The target was the DUF596 domain-containing protein from Limnobaculum: MDQFSYDENRRIFFEVLERLIKENRLKLHKKGELFSNSLDEQLTNFHREFPKTKDEMQDGLWFYFDECPAEPVWVLEDGSLEWA

The starting antibody Fv, with heavy (HC) and light (LC) chains each numbered sequentially, was: VH: DVQLQESGPSLVKPSQTLSLTCSVTGDSVTSRSWSWIRKFPGNRLEYMGYVLSRGTTGYNPSLKSRISITRDTSKNQYYLDLNSVTTEDTATYYCANRAGSYWGQGTLVTVSA VL: DIVLTQSPATLSVTPGNSVSLSCRASQSVYGYLHWYQQKSHESPRLLIKAASILNSGIPSRFSGSGSGTDFTLSINSVETEDFGMYFCQQFNNFPWTFGGGTKLEIK

A model of the two together, with the target as the first chain:
């Protein structure tokens, strides 16, 4: 995957993420702790820390490492959270 | 394709510093995060520490500040220094990327008087 | 530190049969667990990433399952090249730790 395709995938990732959060289908957390700051601040921080290159993704494991600032959790129809 | 190769002494005396080099080819040493892992006699593996692509390091507390991991971007290498070794540091030492998908072949280091 | 306990310590199997290897964590590691294979005189080979993701280039007869504290590596129809040591490794809490290993040997 070249740098252009990587940049495009990153843009789409944040578009979909923002949409799902605004639709109250996802929330962001880290190791079970939901963030209390604004959505704009959460997304700005996530985007800032997000790998700039494919190699920094470490074969997709970056999402599992501590340097990844946020993890998704699904919001169920009754308002409860489905923890993965 | 990424390749890693350890080099350094195979015999180190107690109280000395064990110094190993990992030579990286096929990628820049600053493009990924890298690790040192060792395997003791008896098949016990220990994760020693890492250096992130952005330069931050993390070390196993069991090594109590005896460990240092550094990089040299001009040589495309990263290094392990383990101070004040004892015979209990005898092990096969591996360099690897932090994701665990690329490993060196390993180098046996014996600590003996 | 999180302790990973692998069982059995040794597993004897006739090629063609299927096996499962167990790894249990002393506290939840969620899905943050890798499986490695290591044959004699070789470096570790990553088989399964993050509990269930098959690593690139690994045969589909390998699979991983589990979350939290109980994890399983399954090998469907063991082949002669599969004999060797298998280690689990958690990456939830630093220091990252390995299990003691399971030796898979020919029956």
């Amino acid at each position: 995957m070249d740098q252009f395709s990587y940049d495009e995938n990153r843009r789409i990732f944040f578009e979909v993420l923002e949409r799902l959060i605004k639709e109250n289908r996802l929330k962001l957390h880290k190791k079970g702790e939901l963030f209390s700051n604004s959505l704009d601040e959460q997304l700005t921080n996530f985007h800032r820390e997000f790998p700039k290159t494919k190699d920094e993704m470490q074969d997709g494991l970056w999402f599992y490492f501590d340097e990844c600032p946020a993890e998704p959790v699904w919001v169920l129809e009754d308002g409860s959270l489905e923890w993965a | 394709d990424v390749q890693l190769q350890e080099s350094g002494p195979s015999l180190v005396k107690p109280s000395q510093t064990l110094s190993l080099t990992c030579s990286v080819t096929g990628d820049s040493v600053t493009s990924r995060s890298w690790s040192w892992i060792r395997k003791f006699p008896g098949n016990r593996l220990e994760y020693m520490g890492y250096v992130l692509s952005r330069g931050t390091t993390g070390y196993n507390p069991s090594l109590k500040s005896r460990i240092s991991i550094t990089r040299d971007t001009s040589k495309n290498q990263y290094y392990l220094d383990l101070n004040s070794v004892t015979t209990e540091d005898t092990a096969t030492y591996y360099c690897a990327n932090r994701a665990g998908s690329y490993w060196g072949q390993g180098t046996l280091v014996t600590v003996s008087a | 530190d999180i302790v990973l306990t692998q069982s059995p310590a040794t597993l004897s199997v006739t090629p063609g049969n299927s096996v499962s290897l167990s790894c249990r964590a002393s506290q939840s590691v969620y899905g943050y667990l890798h499986w490695y294979q290591q044959k004699s005189h070789e470096s570790p080979r990553l088989l399964i990433k993050a509990a269930s993701i098959l690593n690139s280039g690994i045969p589909s007869r390998f699979s991983g399952s589990g979350s939290g504290t109980d994890f399983t590596l399954s090998i469907n129809s063991v082949e002669t090249e599969d004999f060797g040591m298998y280690f689990c490794q958690q990456f939830n809490n630093f220091p990252w730790t390995f299990g003691g290993g399971t030796k898979l040997e020919i029956k």

Every structure and every mutation's effect here was predicted by computer, not measured.

## Step 1: LC 31 and 50

The run began with asparagine in place of LC Gly31 and valine in place of LC Ala50. Neither old residue had contacts to report, since the starting antibody could not be placed reliably on the target. The predicted effect was positive, and this became the parent sequence. LC Val50 rested against target Tyr64, which LC Asn31 just grazed. Better cover for that aromatic ring may have anchored the complex.

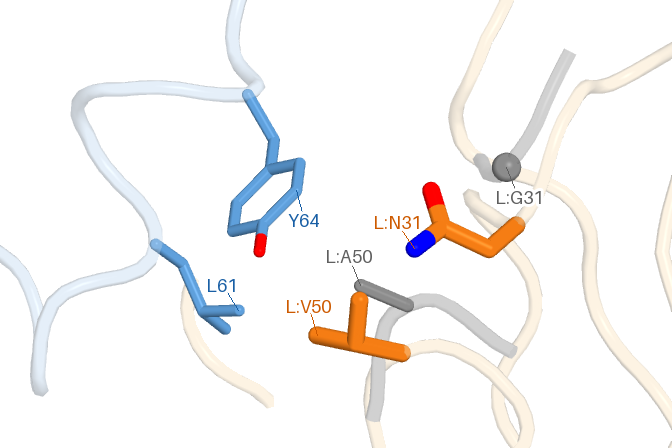
Valine replacing LC Ala50 and asparagine replacing LC Gly31 near target Leu61 and Tyr64, with old side chains gray, new ones orange and target residues blue. Each close-up shows one of several predicted models, with close polar atoms joined by dashes; the text counts only contacts that most of the models share.

## Step 2: HC 31 and 54

Next came methionine in place of HC Ser31 and glycine in place of HC Arg54. The serine only brushed target Asp55 and Glu56. The arginine, although near target Lys52, formed salt bridges with target Glu49 and Glu56 and hydrogen bonds to the target backbone at Arg48, Glu49 and Phe50. Predicted affinity was lower, so the parent stayed. Methionine lay against target Thr53 and Glu56, but glycine held nothing, probably a poor trade for the arginine's network.

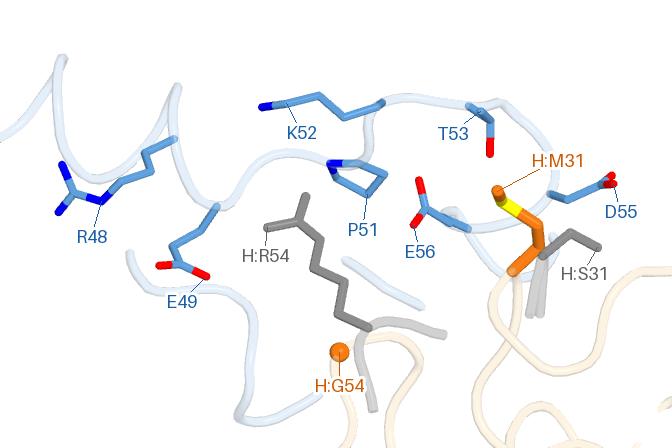
Glycine replacing HC Arg54 and methionine replacing HC Ser31, near target Glu49, Thr53 and Glu56.

## Step 3: HC 52 and 54

This step tried tyrosine in place of that same HC Arg54, with proline in place of HC Leu52, which leaned on target Glu67. The calculation disfavored the pair. Tyrosine hydrogen-bonded to target Trp62 and the Glu49 backbone, while proline scarcely reached Glu67. Gains nearby apparently could not make up for removing a positive charge from between two glutamates.

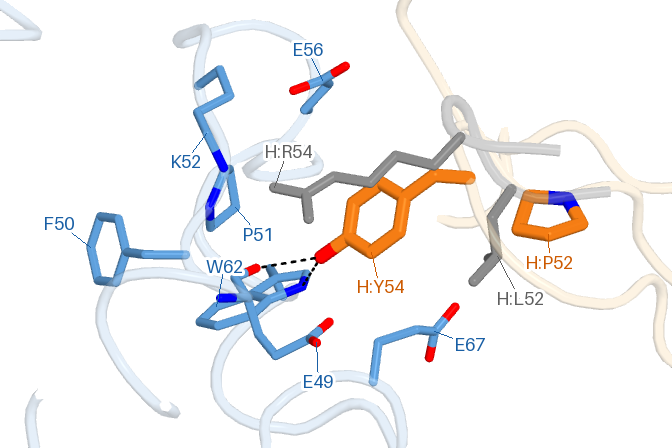
Tyrosine replacing HC Arg54 and proline replacing HC Leu52, near target Glu49, Trp62 and Glu67.

## Step 4: HC 31 and LC 32

Arginine went in place of the lightly engaged HC Ser31, and valine in place of LC Tyr32, which lay against target Tyr64. The result was predicted to be strongly deleterious, and no reliable complex emerged. Valine may have been too short to cover Tyr64, though either mutation could have been responsible.

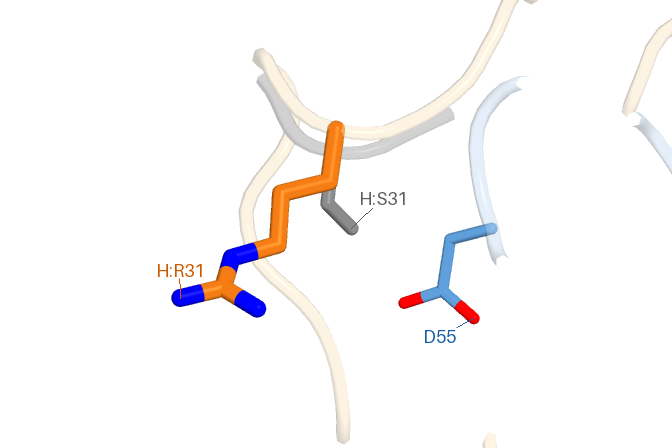
Arginine replacing HC Ser31, near target Asp55.

## Step 5: HC 31 and LC 32 again

The same sites received asparagine in place of HC Ser31 and isoleucine in place of LC Tyr32. This was expected to hurt. Yet isoleucine still met target Tyr64, asparagine made a main-chain hydrogen bond with target Glu56, and other contacts appeared. The contacts did not explain the decline.

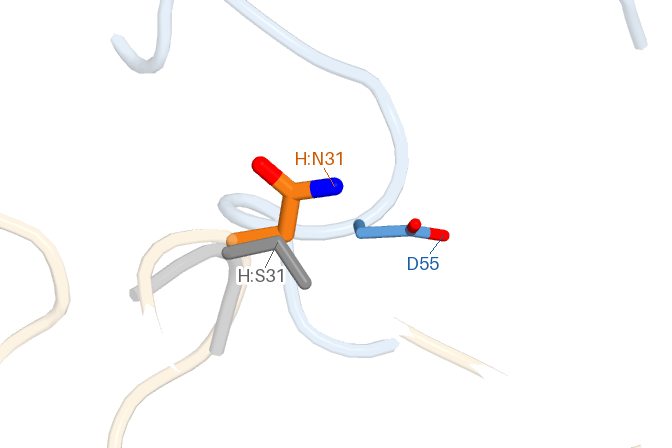
Asparagine replacing HC Ser31, near target Asp55.

## Step 6: HC 101, LC 30 and 32

Proline went in place of HC Ser101, phenylalanine in place of LC Tyr30, and lysine in place of LC Tyr32. The serine had hydrogen-bonded to target Asp59, while the tyrosines respectively grazed target Ala84 and rested on Tyr64. The combination was predicted to be neutral and was not kept. Phenylalanine met target Lys31, and lysine held Tyr64 and paired with target Glu71. Those gains were perhaps offset by the lost Asp59 bond and repulsion from target Lys30.

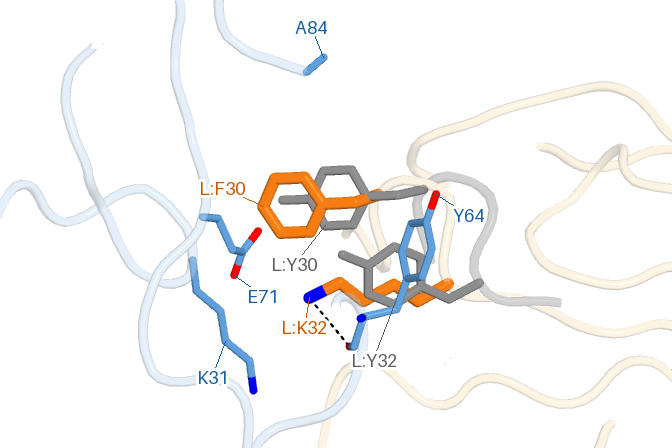
Lysine replacing LC Tyr32 and phenylalanine replacing LC Tyr30, near target Lys31, Tyr64 and Glu71.

## Step 7: HC 32 and 53, LC 30

Here the mutations were leucine in place of HC Arg32, glycine in place of HC Ser53 and alanine in place of LC Tyr30. The arginine had a salt bridge to target Asp55; the others skimmed target Glu56 and Ala84. The predicted effect was negative. Leucine touched Asp55 without balancing its charge, both small residues lost contact, and HC Arg54 lost its bridge to Glu56. Weaker charge pairing was a plausible cause.

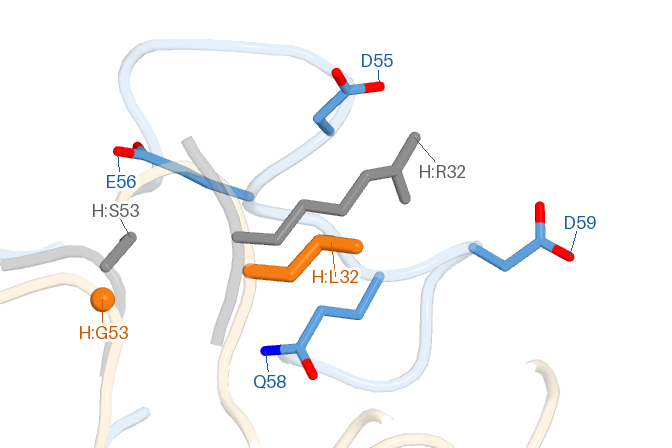
Leucine replacing HC Arg32 and glycine replacing HC Ser53, near target Asp55 and Glu56.

## Step 8: HC 98 and LC 32

Now came glycine in place of HC Arg98, with arginine in place of LC Tyr32 beside target Tyr64. HC Arg98 had three target partners: Gln58 by a hydrogen bond, Phe65 by packing and Glu67 by a salt bridge. Predicted affinity was far lower, with no dependable binding mode. Glycine could supply none of those side-chain interactions, which probably mattered, although it was not tested alone.

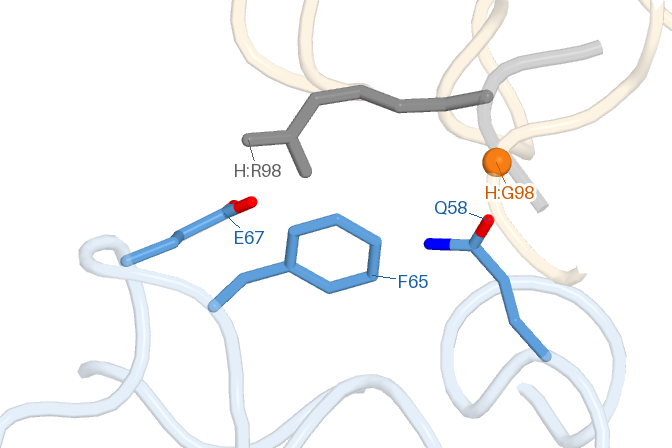
Glycine replacing HC Arg98, near target Gln58, Phe65 and Glu67.

## Step 9: LC 32 and 91

Arginine in place of LC Tyr32 returned, alongside serine in place of LC Phe91, whose ring nestled against target Tyr64 and Phe65. The calculation strongly disfavored this and found no convincing complex. A small polar serine was likely a poor partner for two aromatic rings.

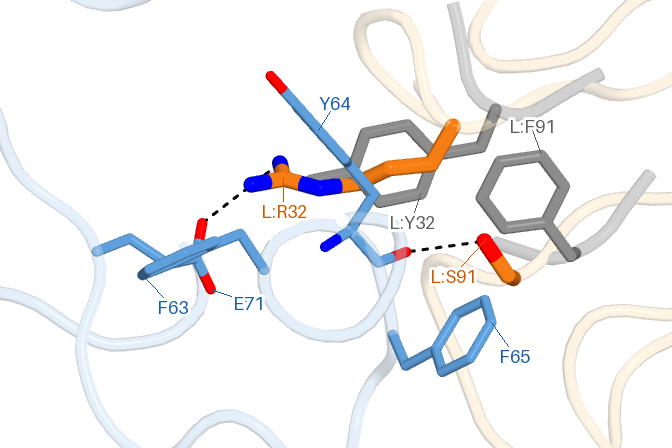
Serine replacing LC Phe91 and arginine replacing LC Tyr32, near target Tyr64, Phe65 and Glu71.

## Step 10: HC 54 and LC 50

Phenylalanine went in place of HC Arg54, the partner of target Glu49 and Glu56, and glycine in place of LC Val50, which sat on target Tyr64. The pair was expected to hurt badly. The antibody's position became uncertain, perhaps because a charged anchor and a nonpolar one disappeared together.

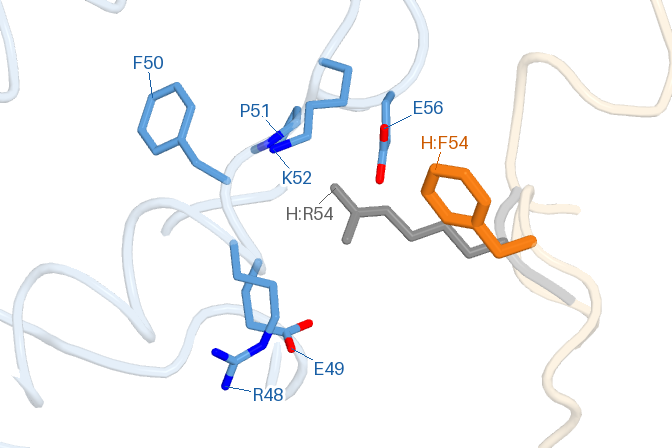
Phenylalanine replacing HC Arg54, overlaid on the parent complex near target Glu49 and Glu56.

## Step 11: HC 99 and LC 91

This step put glycine in place of HC Ala99, which touched target Gln58 and Asp59, and arginine in place of LC Phe91, beside target Tyr64 and Phe65. The predicted effect was strongly negative, leaving no trustworthy structure. Burying a charge among aromatic rings could have been costly, as could a more flexible HC loop.

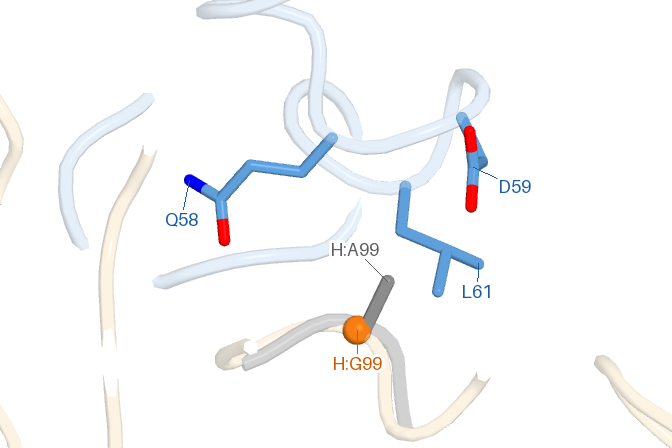
Glycine replacing HC Ala99, overlaid on the parent complex near target Gln58, Asp59 and Leu61.

## Step 12: HC 52 and 98

Two neighbors of target Glu67 changed together, with asparagine in place of HC Leu52 and lysine in place of HC Arg98. This was predicted to be deleterious. Lysine kept the salt bridge and the contact with target Phe65 but missed target Gln58, and asparagine hardly reached Glu67. HC Ser101 also let go of target Asp59. Conserving the charge was apparently not enough.

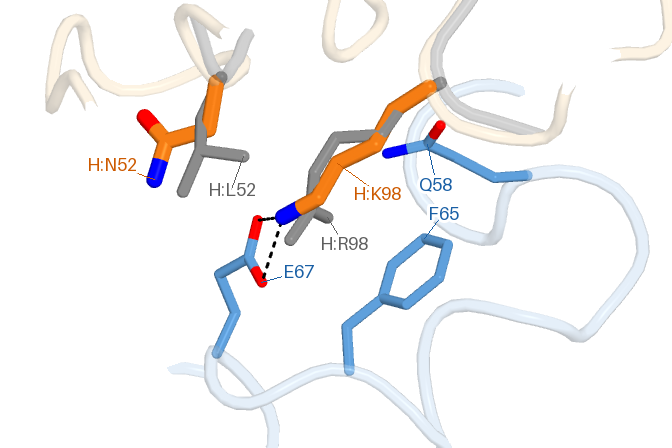
Lysine replacing HC Arg98 and asparagine replacing HC Leu52, near target Gln58, Phe65 and Glu67.

## Step 13: HC 98 and LC 32 again

Asparagine went in place of both HC Arg98 and LC Tyr32, which between them touched target Gln58, Tyr64, Phe65 and Glu67. Predicted affinity fell steeply, and the complex could not be modelled with confidence. Asparagine may have lacked the reach for either site.

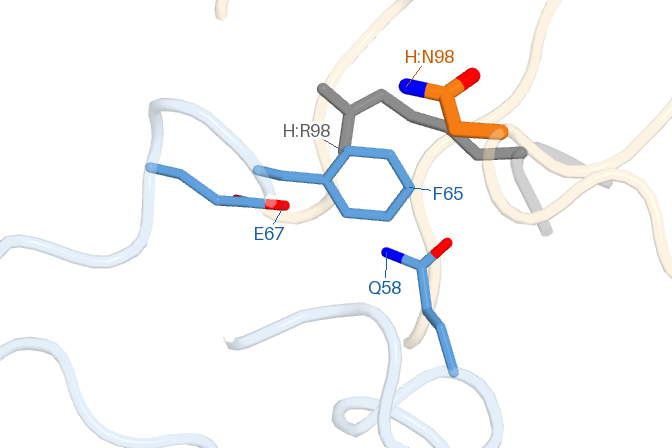
Asparagine replacing HC Arg98, near target Gln58, Phe65 and Glu67.

## Step 14: HC 32 and 54, LC 91

Next were glycine in place of HC Arg32, tyrosine in place of HC Arg54 and methionine in place of LC Phe91. The arginines had paired with target Asp55, Glu49 and Glu56, and the phenylalanine adjoined target Tyr64 and Phe65. The trio was heavily disfavored by the calculation, with no credible placement. Removing both positive charges from the acidic patch probably contributed.

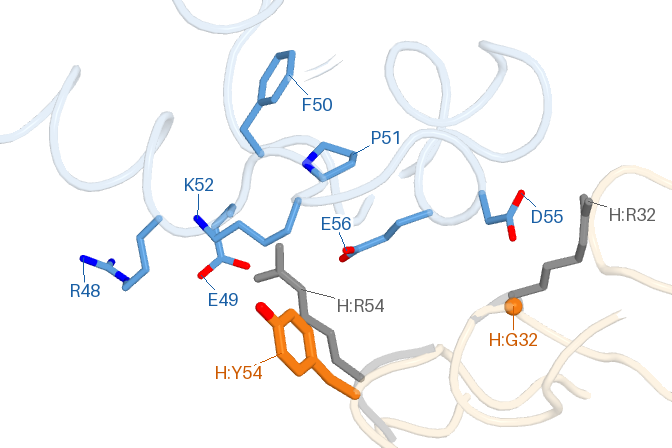
Tyrosine replacing HC Arg54 and glycine replacing HC Arg32, overlaid on the parent complex near target Glu49, Asp55 and Glu56.

## Step 15: HC 52 and LC 92

Tyrosine went in place of both HC Leu52, which leaned on target Glu67, and LC Asn92, whose backbone hydrogen-bonded to target Lys31. The pair was predicted to be beneficial and entered the parent sequence. Both old contacts survived. HC Tyr52 added packing and a hydrogen bond with target Trp62, and LC Tyr92 lay along Lys31. Nearby, HC Tyr50 and HC Ser53 gained hydrogen bonds to target Glu67 and Glu56. The larger rings seemingly filled unused space, outweighing lost contacts from HC Ser101 to target Asp59 and LC Phe91 to target Phe65.

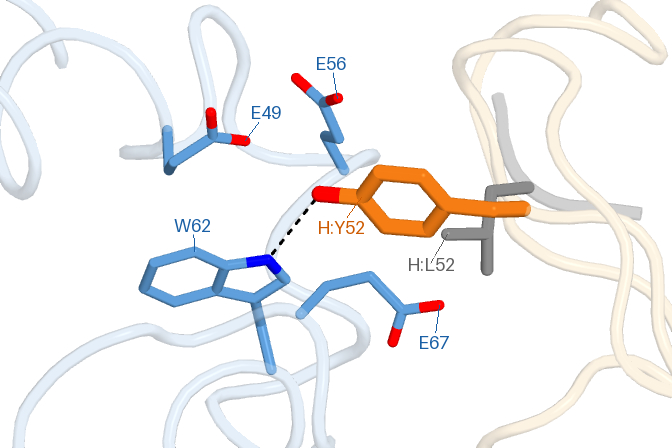
Tyrosine replacing HC Leu52, near target Trp62 and Glu67.

## Step 16: HC 52 and 98 again

Histidine went in place of both HC Tyr52, against target Trp62 and Glu67, and HC Arg98, now engaging target Phe65 and Glu67. Predicted affinity was much lower. The histidines still touched Glu67 and Phe65 respectively, but the Trp62 contacts vanished, along with the salt bridge and HC Tyr50's hydrogen bond to Glu67. Leaving that carboxylate without its polar partners was probably expensive.

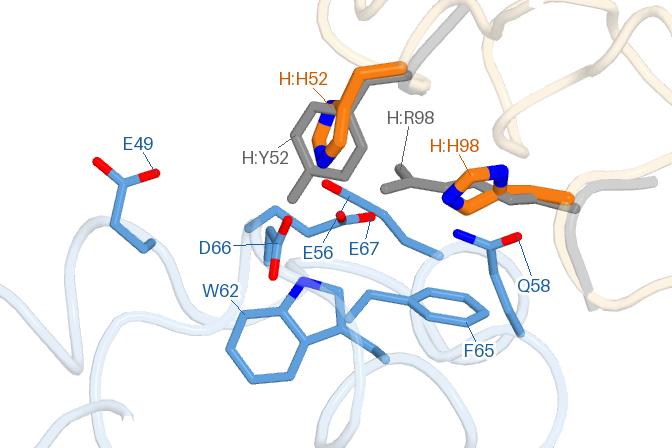
Histidines replacing HC Tyr52 and HC Arg98, near target Trp62, Phe65 and Glu67.

## Step 17: HC 31, 53 and 98

This variant carried leucine in place of HC Ser31, threonine in place of HC Ser53 and leucine in place of HC Arg98. Both serines had hydrogen-bonded to target Glu56, and the arginine paired with target Glu67. The predicted effect was sharply negative. HC Leu31 kept its backbone bond, but HC Thr53 and HC Leu98 offered only packing, against target Glu56 and Phe65. HC Tyr50 lost its bond to Glu67, and HC Tyr52 left target Trp62. Again, packing seemed unable to replace polar interactions.

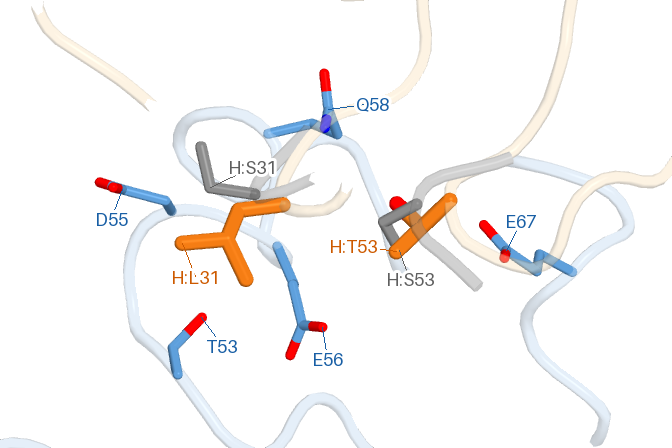
Leucine replacing HC Ser31 and threonine replacing HC Ser53, near target Asp55 and Glu56.

## Step 18: HC 58 and 98, LC 32

Lysine went in place of HC Gly58, glutamine in place of HC Arg98, and arginine in place of LC Tyr32. The glycine had no lasting contact, the old arginine held target Phe65 and Glu67, and the tyrosine rested on target Tyr64. The calculation favored the combination, and it was kept.

HC Lys58 formed a salt bridge with target Asp66. HC Gln98 stayed against Phe65 and hydrogen-bonded to target Gln58 and Glu67, suggesting that reach and hydrogen bonding could serve there without a charge. LC Arg32 covered Tyr64 and paired with target Glu71. No single mutation could take the credit, but LC Arg32's presence here suggested that its companions caused the losses in steps 8 and 9.

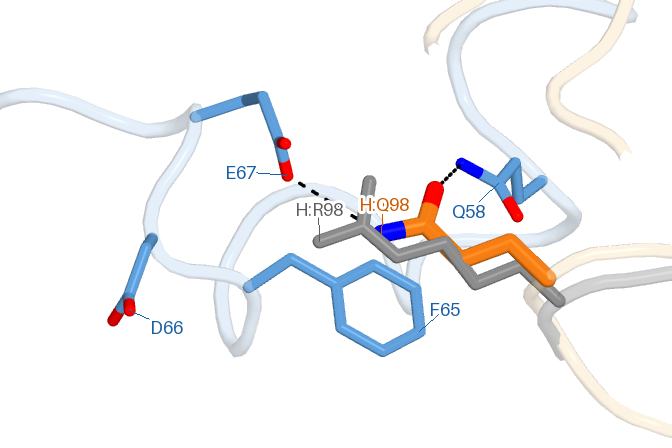
Glutamine replacing HC Arg98, near target Gln58, Phe65 and Glu67.

## What the predictions favored

The best design combined steps 1, 15 and 18, with a confidently modelled interface and predicted affinity far above the start: VH: DVQLQESGPSLVKPSQTLSLTCSVTGDSVTSRSWSWIRKFPGNRLEYMGYVYSRGTTKYNPSLKSRISITRDTSKNQYYLDLNSVTTEDTATYYCANQAGSYWGQGTLVTVSA VL: DIVLTQSPATLSVTPGNSVSLSCRASQSVYNRLHWYQQKSHESPRLLIKVASILNSGIPSRFSGSGSGTDFTLSINSVETEDFGMYFCQQFYNFPWTFGGGTKLEIK

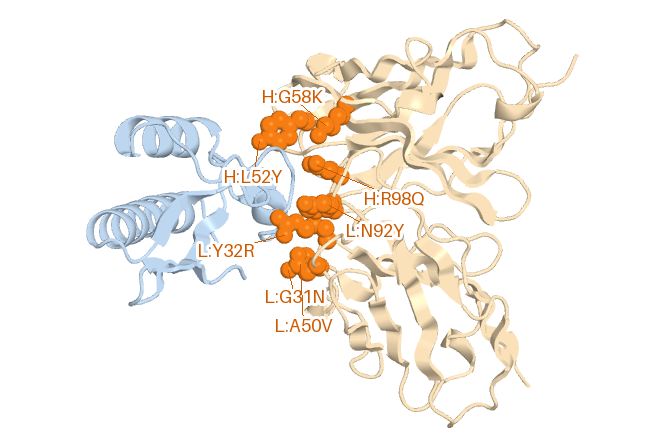
The final complex, with the target pale blue, the antibody pale orange and mutated side chains as orange spheres.

The predictions favored positive charges facing the target's acids: HC Arg54 at Glu49 and Glu56, HC Arg32 at Asp55, HC Lys58 at Asp66 and LC Arg32 at Glu71. They also favored nonpolar cover for target Tyr64 and Phe65, supplied by LC Val50, LC Phe91 and LC Trp96, and a ring, LC Tyr92, along target Lys31. Around target Trp62 and Glu67, the preferred side chains could both pack and hydrogen-bond, as HC Tyr50, HC Tyr52 and HC Gln98 did.

Because mutations always came in groups, each preference remained an inference. The calculations argued against removing the arginines at HC 32 and 54, replacing the ring at LC 91, cutting contact residues down to glycine, or giving HC 98 a side chain that offered target Glu67 no polar partner.